Side-chain replacements in a minibinder against a Burkholderiaceae lysozyme

Our target is a lysozyme from the Burkholderiaceae, a kind of enzyme that cuts bacterial cell walls.

Its sequence, which may cover just one domain, is: MNWLEMAIDLAKQFEGCELKAYPDPAKGWLVPTIGYGATGYGINRDTVWTQDQADSDLVNRMRTIGSQLNTLVKVPMTDEQKGALADFAYNLGLTALSNSTLLRLFNSGDAQAASGEFGKWIHAGGVTLPGLVKRRDAERALFLLGS

We start from this three-helix, 64-residue minibinder: MDEEKAKAIAEFLMSKLREAESGEDVQAFINLLYKLFKSKKTSEYMKEAMDRVLSRFAKFLIEQ

The site on the target consists mostly of loops. One side runs from Gly16 to Trp29, and the other from Trp121 into a helix carrying Pro130 and Leu132, with Asn91 and Leu92 also taking part. Every structure and binding effect we will meet is computed, and none is measured. Each mutant is built on the running best, initially the starting design, and compared with it.

We begin with p.Glu63Asp, in the binder's tail, and predicted affinity rises sharply. Both residues pair backbone to backbone with target His123 and hydrogen bond to the backbone of target Gly125, but aspartate also bonds to that of Gly126. The shorter side chain probably holds its carboxylate where this glycine-rich loop can better receive it. This mutant becomes the running best.

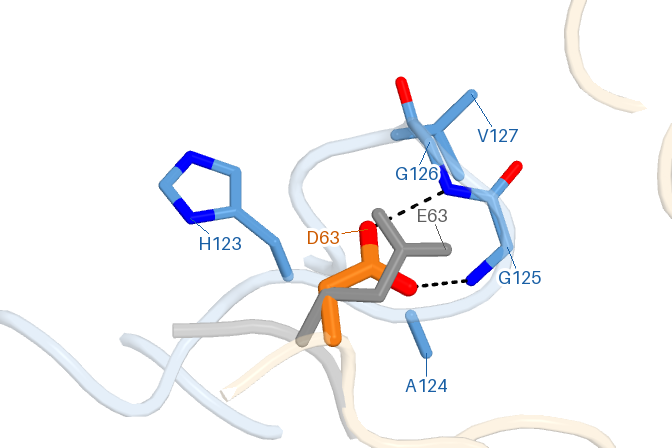
Here is p.Glu63Asp beside target His123 to Val127, with the old side chain gray, the new one orange and target residues blue. Only one of the repeated predictions is pictured each time, with dashes for its possible hydrogen bonds; the description keeps to bonds found in a majority of the models.

Next, p.Glu21Asp with p.Asp51Pro is computed to be strongly unfavorable, and the binder cannot be placed reliably. Its loop residue Glu21 only grazes target Arg45, whereas Asp51, in helix 3, rests on target Pro130 and hydrogen bonds to the backbone of Gly131. Proline cannot make that side-chain bond and may distort the helix, though neither replacement is tested alone.

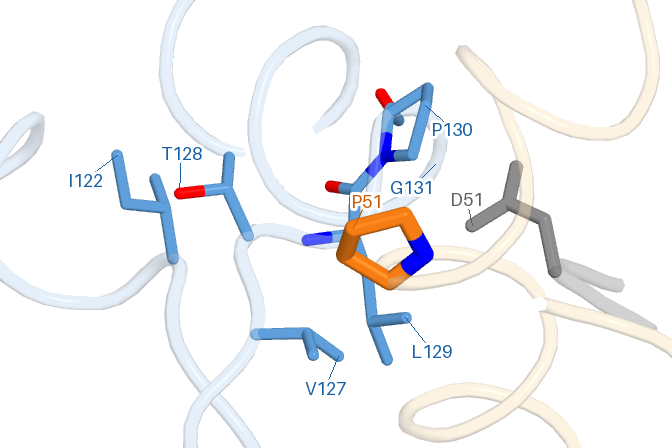
The p.Asp51Pro replacement is overlaid on the earlier pose, near target Leu129, Pro130 and Gly131.

With p.Arg18Gln and p.Ile62Arg, predicted affinity falls steeply, and again no dependable pose emerges. In helix 1, binder Arg18 forms a salt bridge with target Glu18 and hydrogen bonds to the target backbone at Lys20 and Ala21. In the tail, Ile62 lies against target Leu92, Trp121 and His123. Removing a paired charge could hurt, as could pushing a charge into a hydrophobic patch.

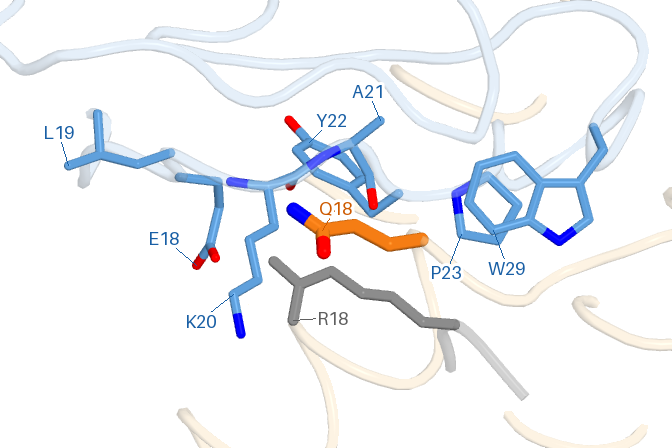
Laid onto the earlier pose, p.Arg18Gln appears with target Glu18, Lys20, Ala21 and Tyr22.

Combining p.Lys38Phe and p.Ile62Trp is also computed to be very unfavorable, leaving the binding mode uncertain. Binder Lys38, in helix 2, normally touches target Val127. Tryptophan keeps binder position 62 hydrophobic but may be too bulky beside target Trp121, although the phenylalanine could share the blame.

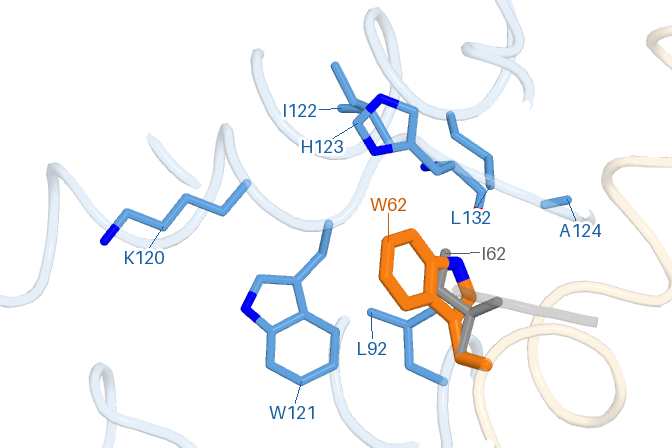
This view shows p.Ile62Trp among target Leu92, Trp121 and His123.

Now take p.Leu17Arg alone: predicted affinity falls a long way. Binder Leu17, in helix 1, sits against target Pro23, and with arginine there is no convincing placement. A proline ring offers a nonpolar face and nothing to balance a charge, which plausibly explains the preference.

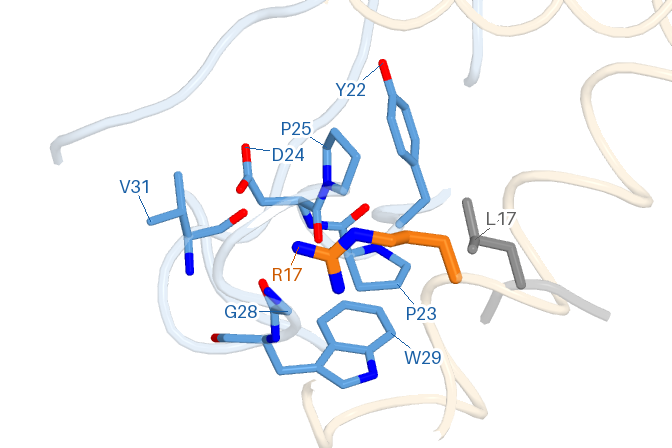
The earlier pose frames p.Leu17Arg, with target Tyr22, Pro23 and Trp29 nearby.

In helix 3, p.Ser55Met plus p.Ala58Thr is computed to be highly unfavorable. Both positions keep touching target Leu132, while methionine adds contact with target Gly131 and threonine hydrogen bonds to target Asn91. However, binder Lys59 loses its backbone bond to that asparagine and its contact with target Leu92. The larger side chains may wedge the helix out of position.

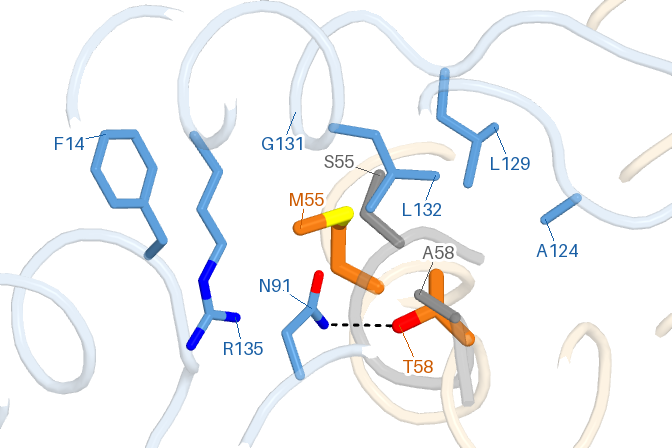
Together, p.Ser55Met and p.Ala58Thr are shown with target Asn91, Gly131 and Leu132.

With p.Tyr34Leu and p.Phe60Tyr, predicted affinity rises. In helix 2, leucine keeps the old contact with target Gly125 but gives up Ala124 and Val127. In helix 3, the new tyrosine stays on target Pro25 and adds a hydrogen bond to Asp24, presumably through its hydroxyl. This comparison cannot divide the credit, and both replacements join the running best.

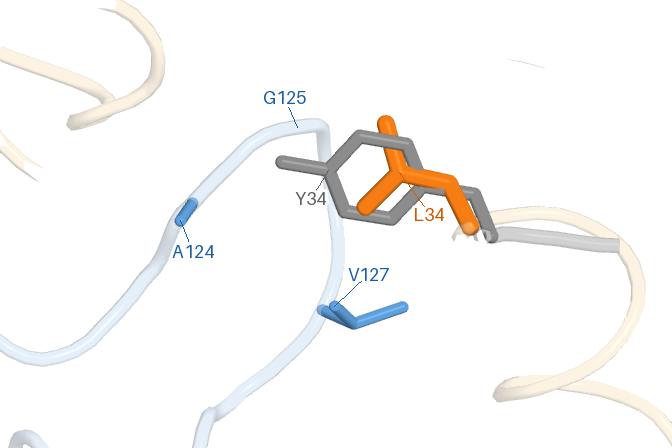
We see p.Tyr34Leu next to target Ala124, Gly125 and Val127.

The pair p.Glu11Ala and p.Thr42Ser, in helix 1 and a binder loop respectively, is computed to be favorable. Neither position touches the target consistently, before or after, so the contacts do not explain the gain. We carry both forward in the running best.

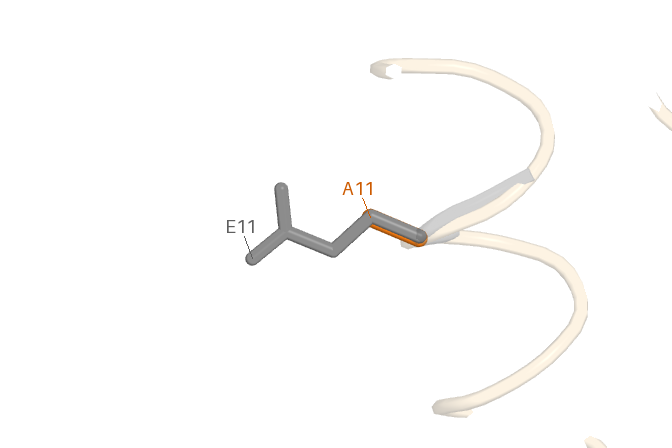
Around p.Glu11Ala, no target residue lies close enough to draw.

For p.Met14Arg, in helix 1, predicted affinity falls sharply. Methionine lies across target Glu18 and Tyr22; arginine makes a salt bridge with the glutamate but leaves the tyrosine. Binder Arg18 and Arg56 already pair with that glutamate, so more positive charge probably repays little of the lost nonpolar contact.

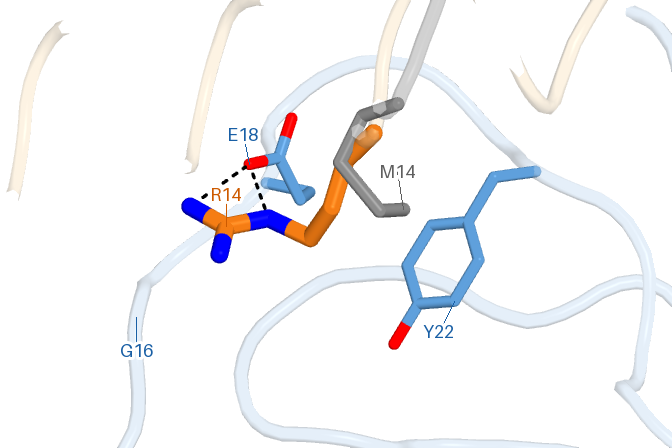
Target Gly16, Glu18 and Tyr22 accompany p.Met14Arg.

Moving to helix 2, p.Val26Ala with p.Gln27Arg is computed to be unfavorable. Valine spans target Pro23 and Pro25, while alanine reaches only Pro25. Where glutamine merely brushes the target, arginine hydrogen bonds to its backbone at Pro25 and Ala26. Those bonds may fail to offset the poorer cover of the prolines, but the effects are not separated.

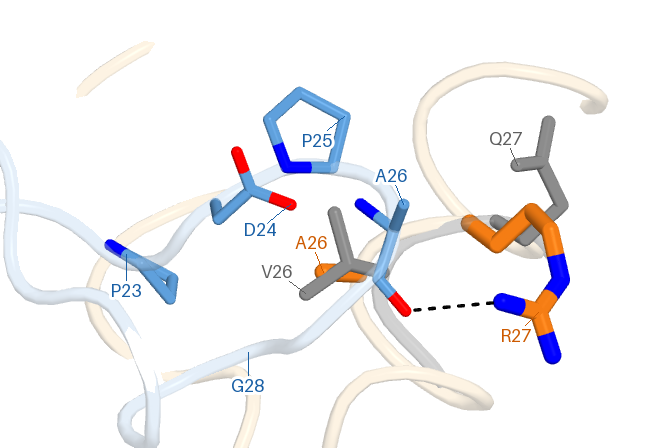
Here p.Val26Ala and p.Gln27Arg lie alongside target Pro23, Pro25 and Ala26.

Predicted affinity falls heavily with p.Arg18Trp and p.Val26Gln. Tryptophan touches target Glu18 and Tyr22 but forfeits arginine's salt bridge and backbone bonds. Glutamine retains valine's proline contacts and adds a bond to the backbone of target Pro23. Meanwhile, binder Met14 and Leu17 lose their contacts, suggesting that helix 1 is displaced.

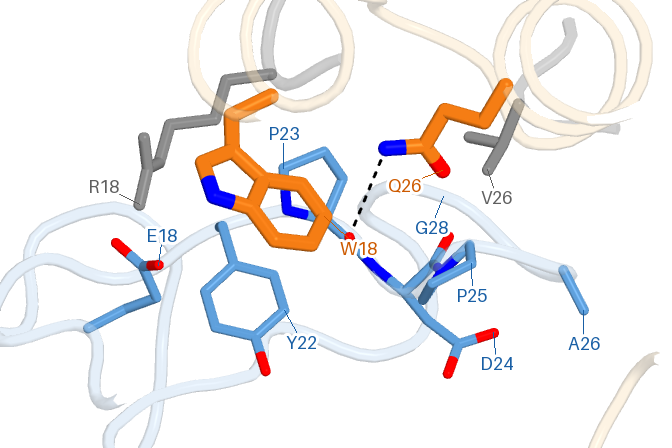
Both p.Arg18Trp and p.Val26Gln appear with target Glu18, Tyr22, Pro23 and Pro25.

When we combine p.Ala58Gly and p.Gln64Asn, predicted affinity falls. The binder's terminal residue meets target Trp121 either way. Glycine, however, loses alanine's contact with target Leu132 and only skims Asn91 and Leu92. The missing methyl group and a looser helix are plausible causes, though the asparagine may contribute.

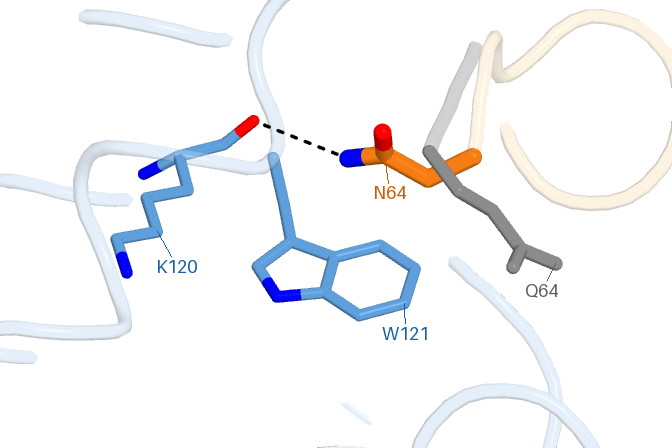
The p.Gln64Asn replacement sits beside target Lys120 and Trp121.

On its own, p.Arg18Tyr is computed to be strongly unfavorable. Tyrosine keeps contact with target Trp29, and its backbone bonds to target Arg45, but the salt bridge to target Glu18 and the bonds to Lys20 and Ala21 disappear. Like glutamine and tryptophan, it lacks the charged, hydrogen-donating tip that seems to suit this loop.

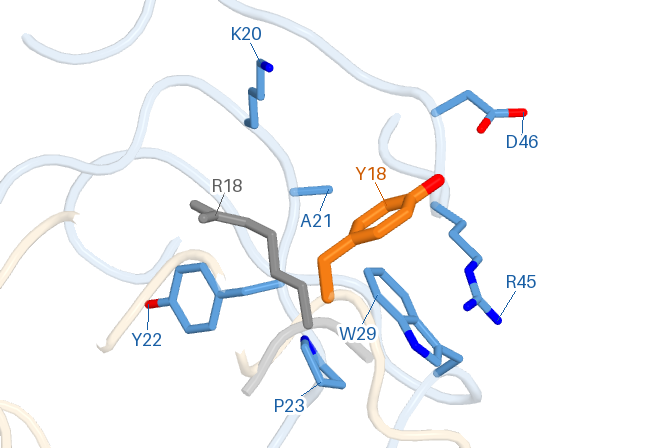
Target Lys20, Ala21, Trp29 and Arg45 are drawn around p.Arg18Tyr.

With p.Phe37Val in helix 2 and p.Leu61Trp in helix 3, predicted affinity falls markedly. Phenylalanine covers target Val127, Leu129 and Pro130, a nonpolar patch that valine hardly reaches. Tryptophan preserves leucine's contacts with target Ala124 and Gly125 and adds Pro25. That makes the lost phenyl ring the likelier cause, without isolating it.

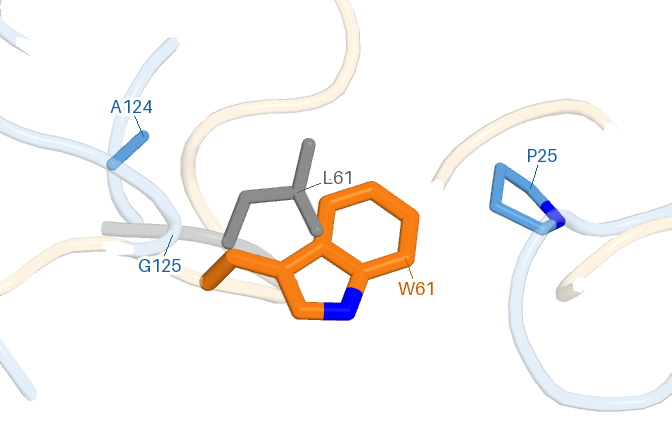
This is p.Leu61Trp with target Pro25, Ala124 and Gly125.

Back in the tail, p.Ile62Ala is computed to be very unfavorable, with no trustworthy pose. Alanine is presumably too short to reach target Leu92 and Trp121 as isoleucine does. Together with the arginine and tryptophan mutants, this suggests a need for a medium-sized hydrophobic side chain.

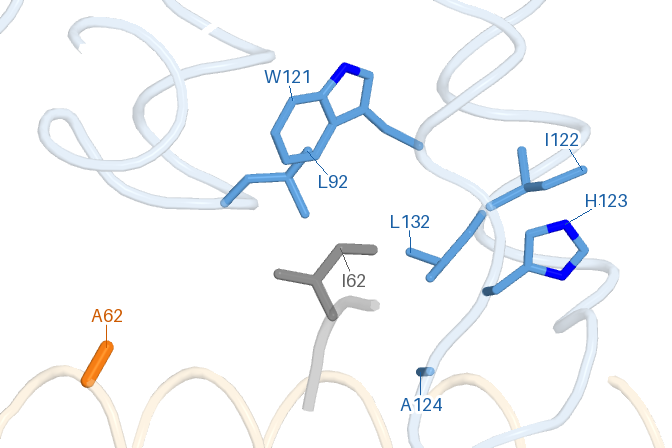
Superimposed on the earlier pose, p.Ile62Ala is seen with target Leu92 and Trp121.

For p.Phe57Ile, in helix 3, predicted affinity falls steeply. Phenylalanine touches target Tyr22 and Pro25, whereas isoleucine keeps only the proline, and binder Arg56 also loses the tyrosine. Hydrophobicity alone seems insufficient here; the ring's reach and flat face probably matter.

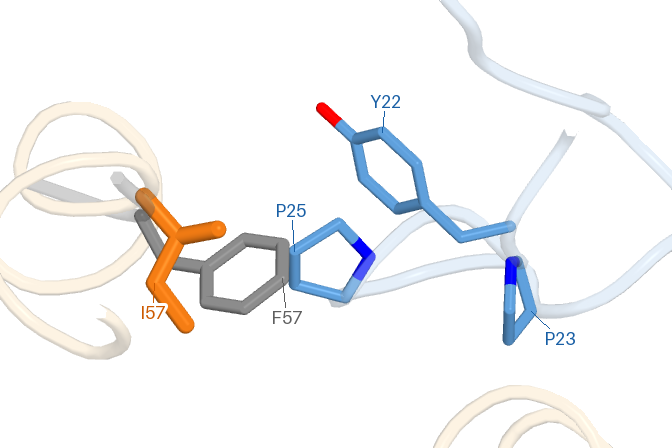
We see p.Phe57Ile near target Tyr22, Pro23 and Pro25.

The reversion p.Leu34Tyr is computed to be strongly unfavorable. Leucine touches target Gly125, but the restored tyrosine finds no lasting contact, and binder Leu61 loses target Ala124. Tyrosine does reach this loop in the starting design, so its fit apparently depends on the rest of the binder. In this background, leucine matters in its own right.

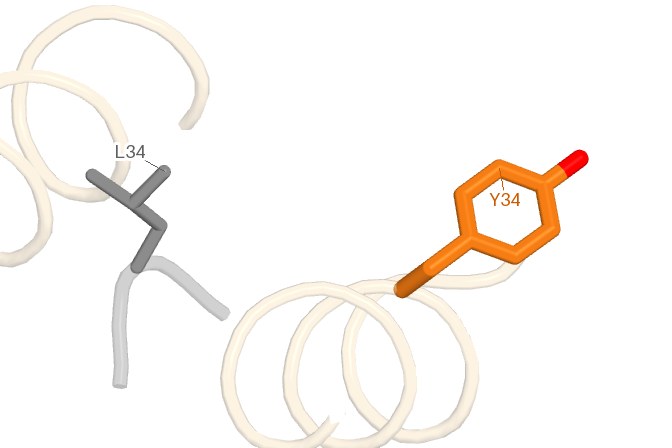
For p.Leu34Tyr, the old binder is laid onto the new pose, with no target residue near enough to draw.

The overall best therefore carries p.Glu11Ala, p.Tyr34Leu, p.Thr42Ser, p.Phe60Tyr and p.Glu63Asp. Its predicted affinity is far above that of the start, and its interface is modelled with confidence.

Its sequence is: MDEEKAKAIAAFLMSKLREAESGEDVQAFINLLLKLFKSKKSSEYMKEAMDRVLSRFAKYLIDQ

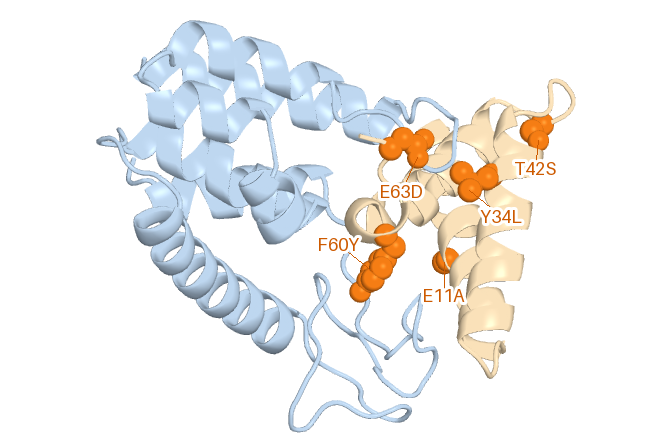
The whole final complex shows the target in pale blue, the binder in pale orange and side chains changed from the start as orange spheres.

So what does this target want? Around target Glu18, Tyr22, Pro23 and Pro25, the predictions favor binder Arg18 for its salt bridge and backbone bonds, supported by nonpolar Met14, Leu17 and probably Val26, and by aromatic Phe57. Binder Tyr60 offers a bond to target Asp24, though its separate worth is untested.

Across the site, they favor a short acidic Asp63 and a compact Leu34 on the binder beside the target's glycine-rich loop, and binder Ile62 against target Leu92 and Trp121. Paired replacements more tentatively support keeping binder Phe37 on the patch around target Leu129, and a small Ala58 against target Leu132. They argue against putting charge on nonpolar contacts, trimming well-seated hydrophobic side chains, or adding proline or bulk where helix 3 meets the target. A new polar bond is most promising when the existing contacts survive.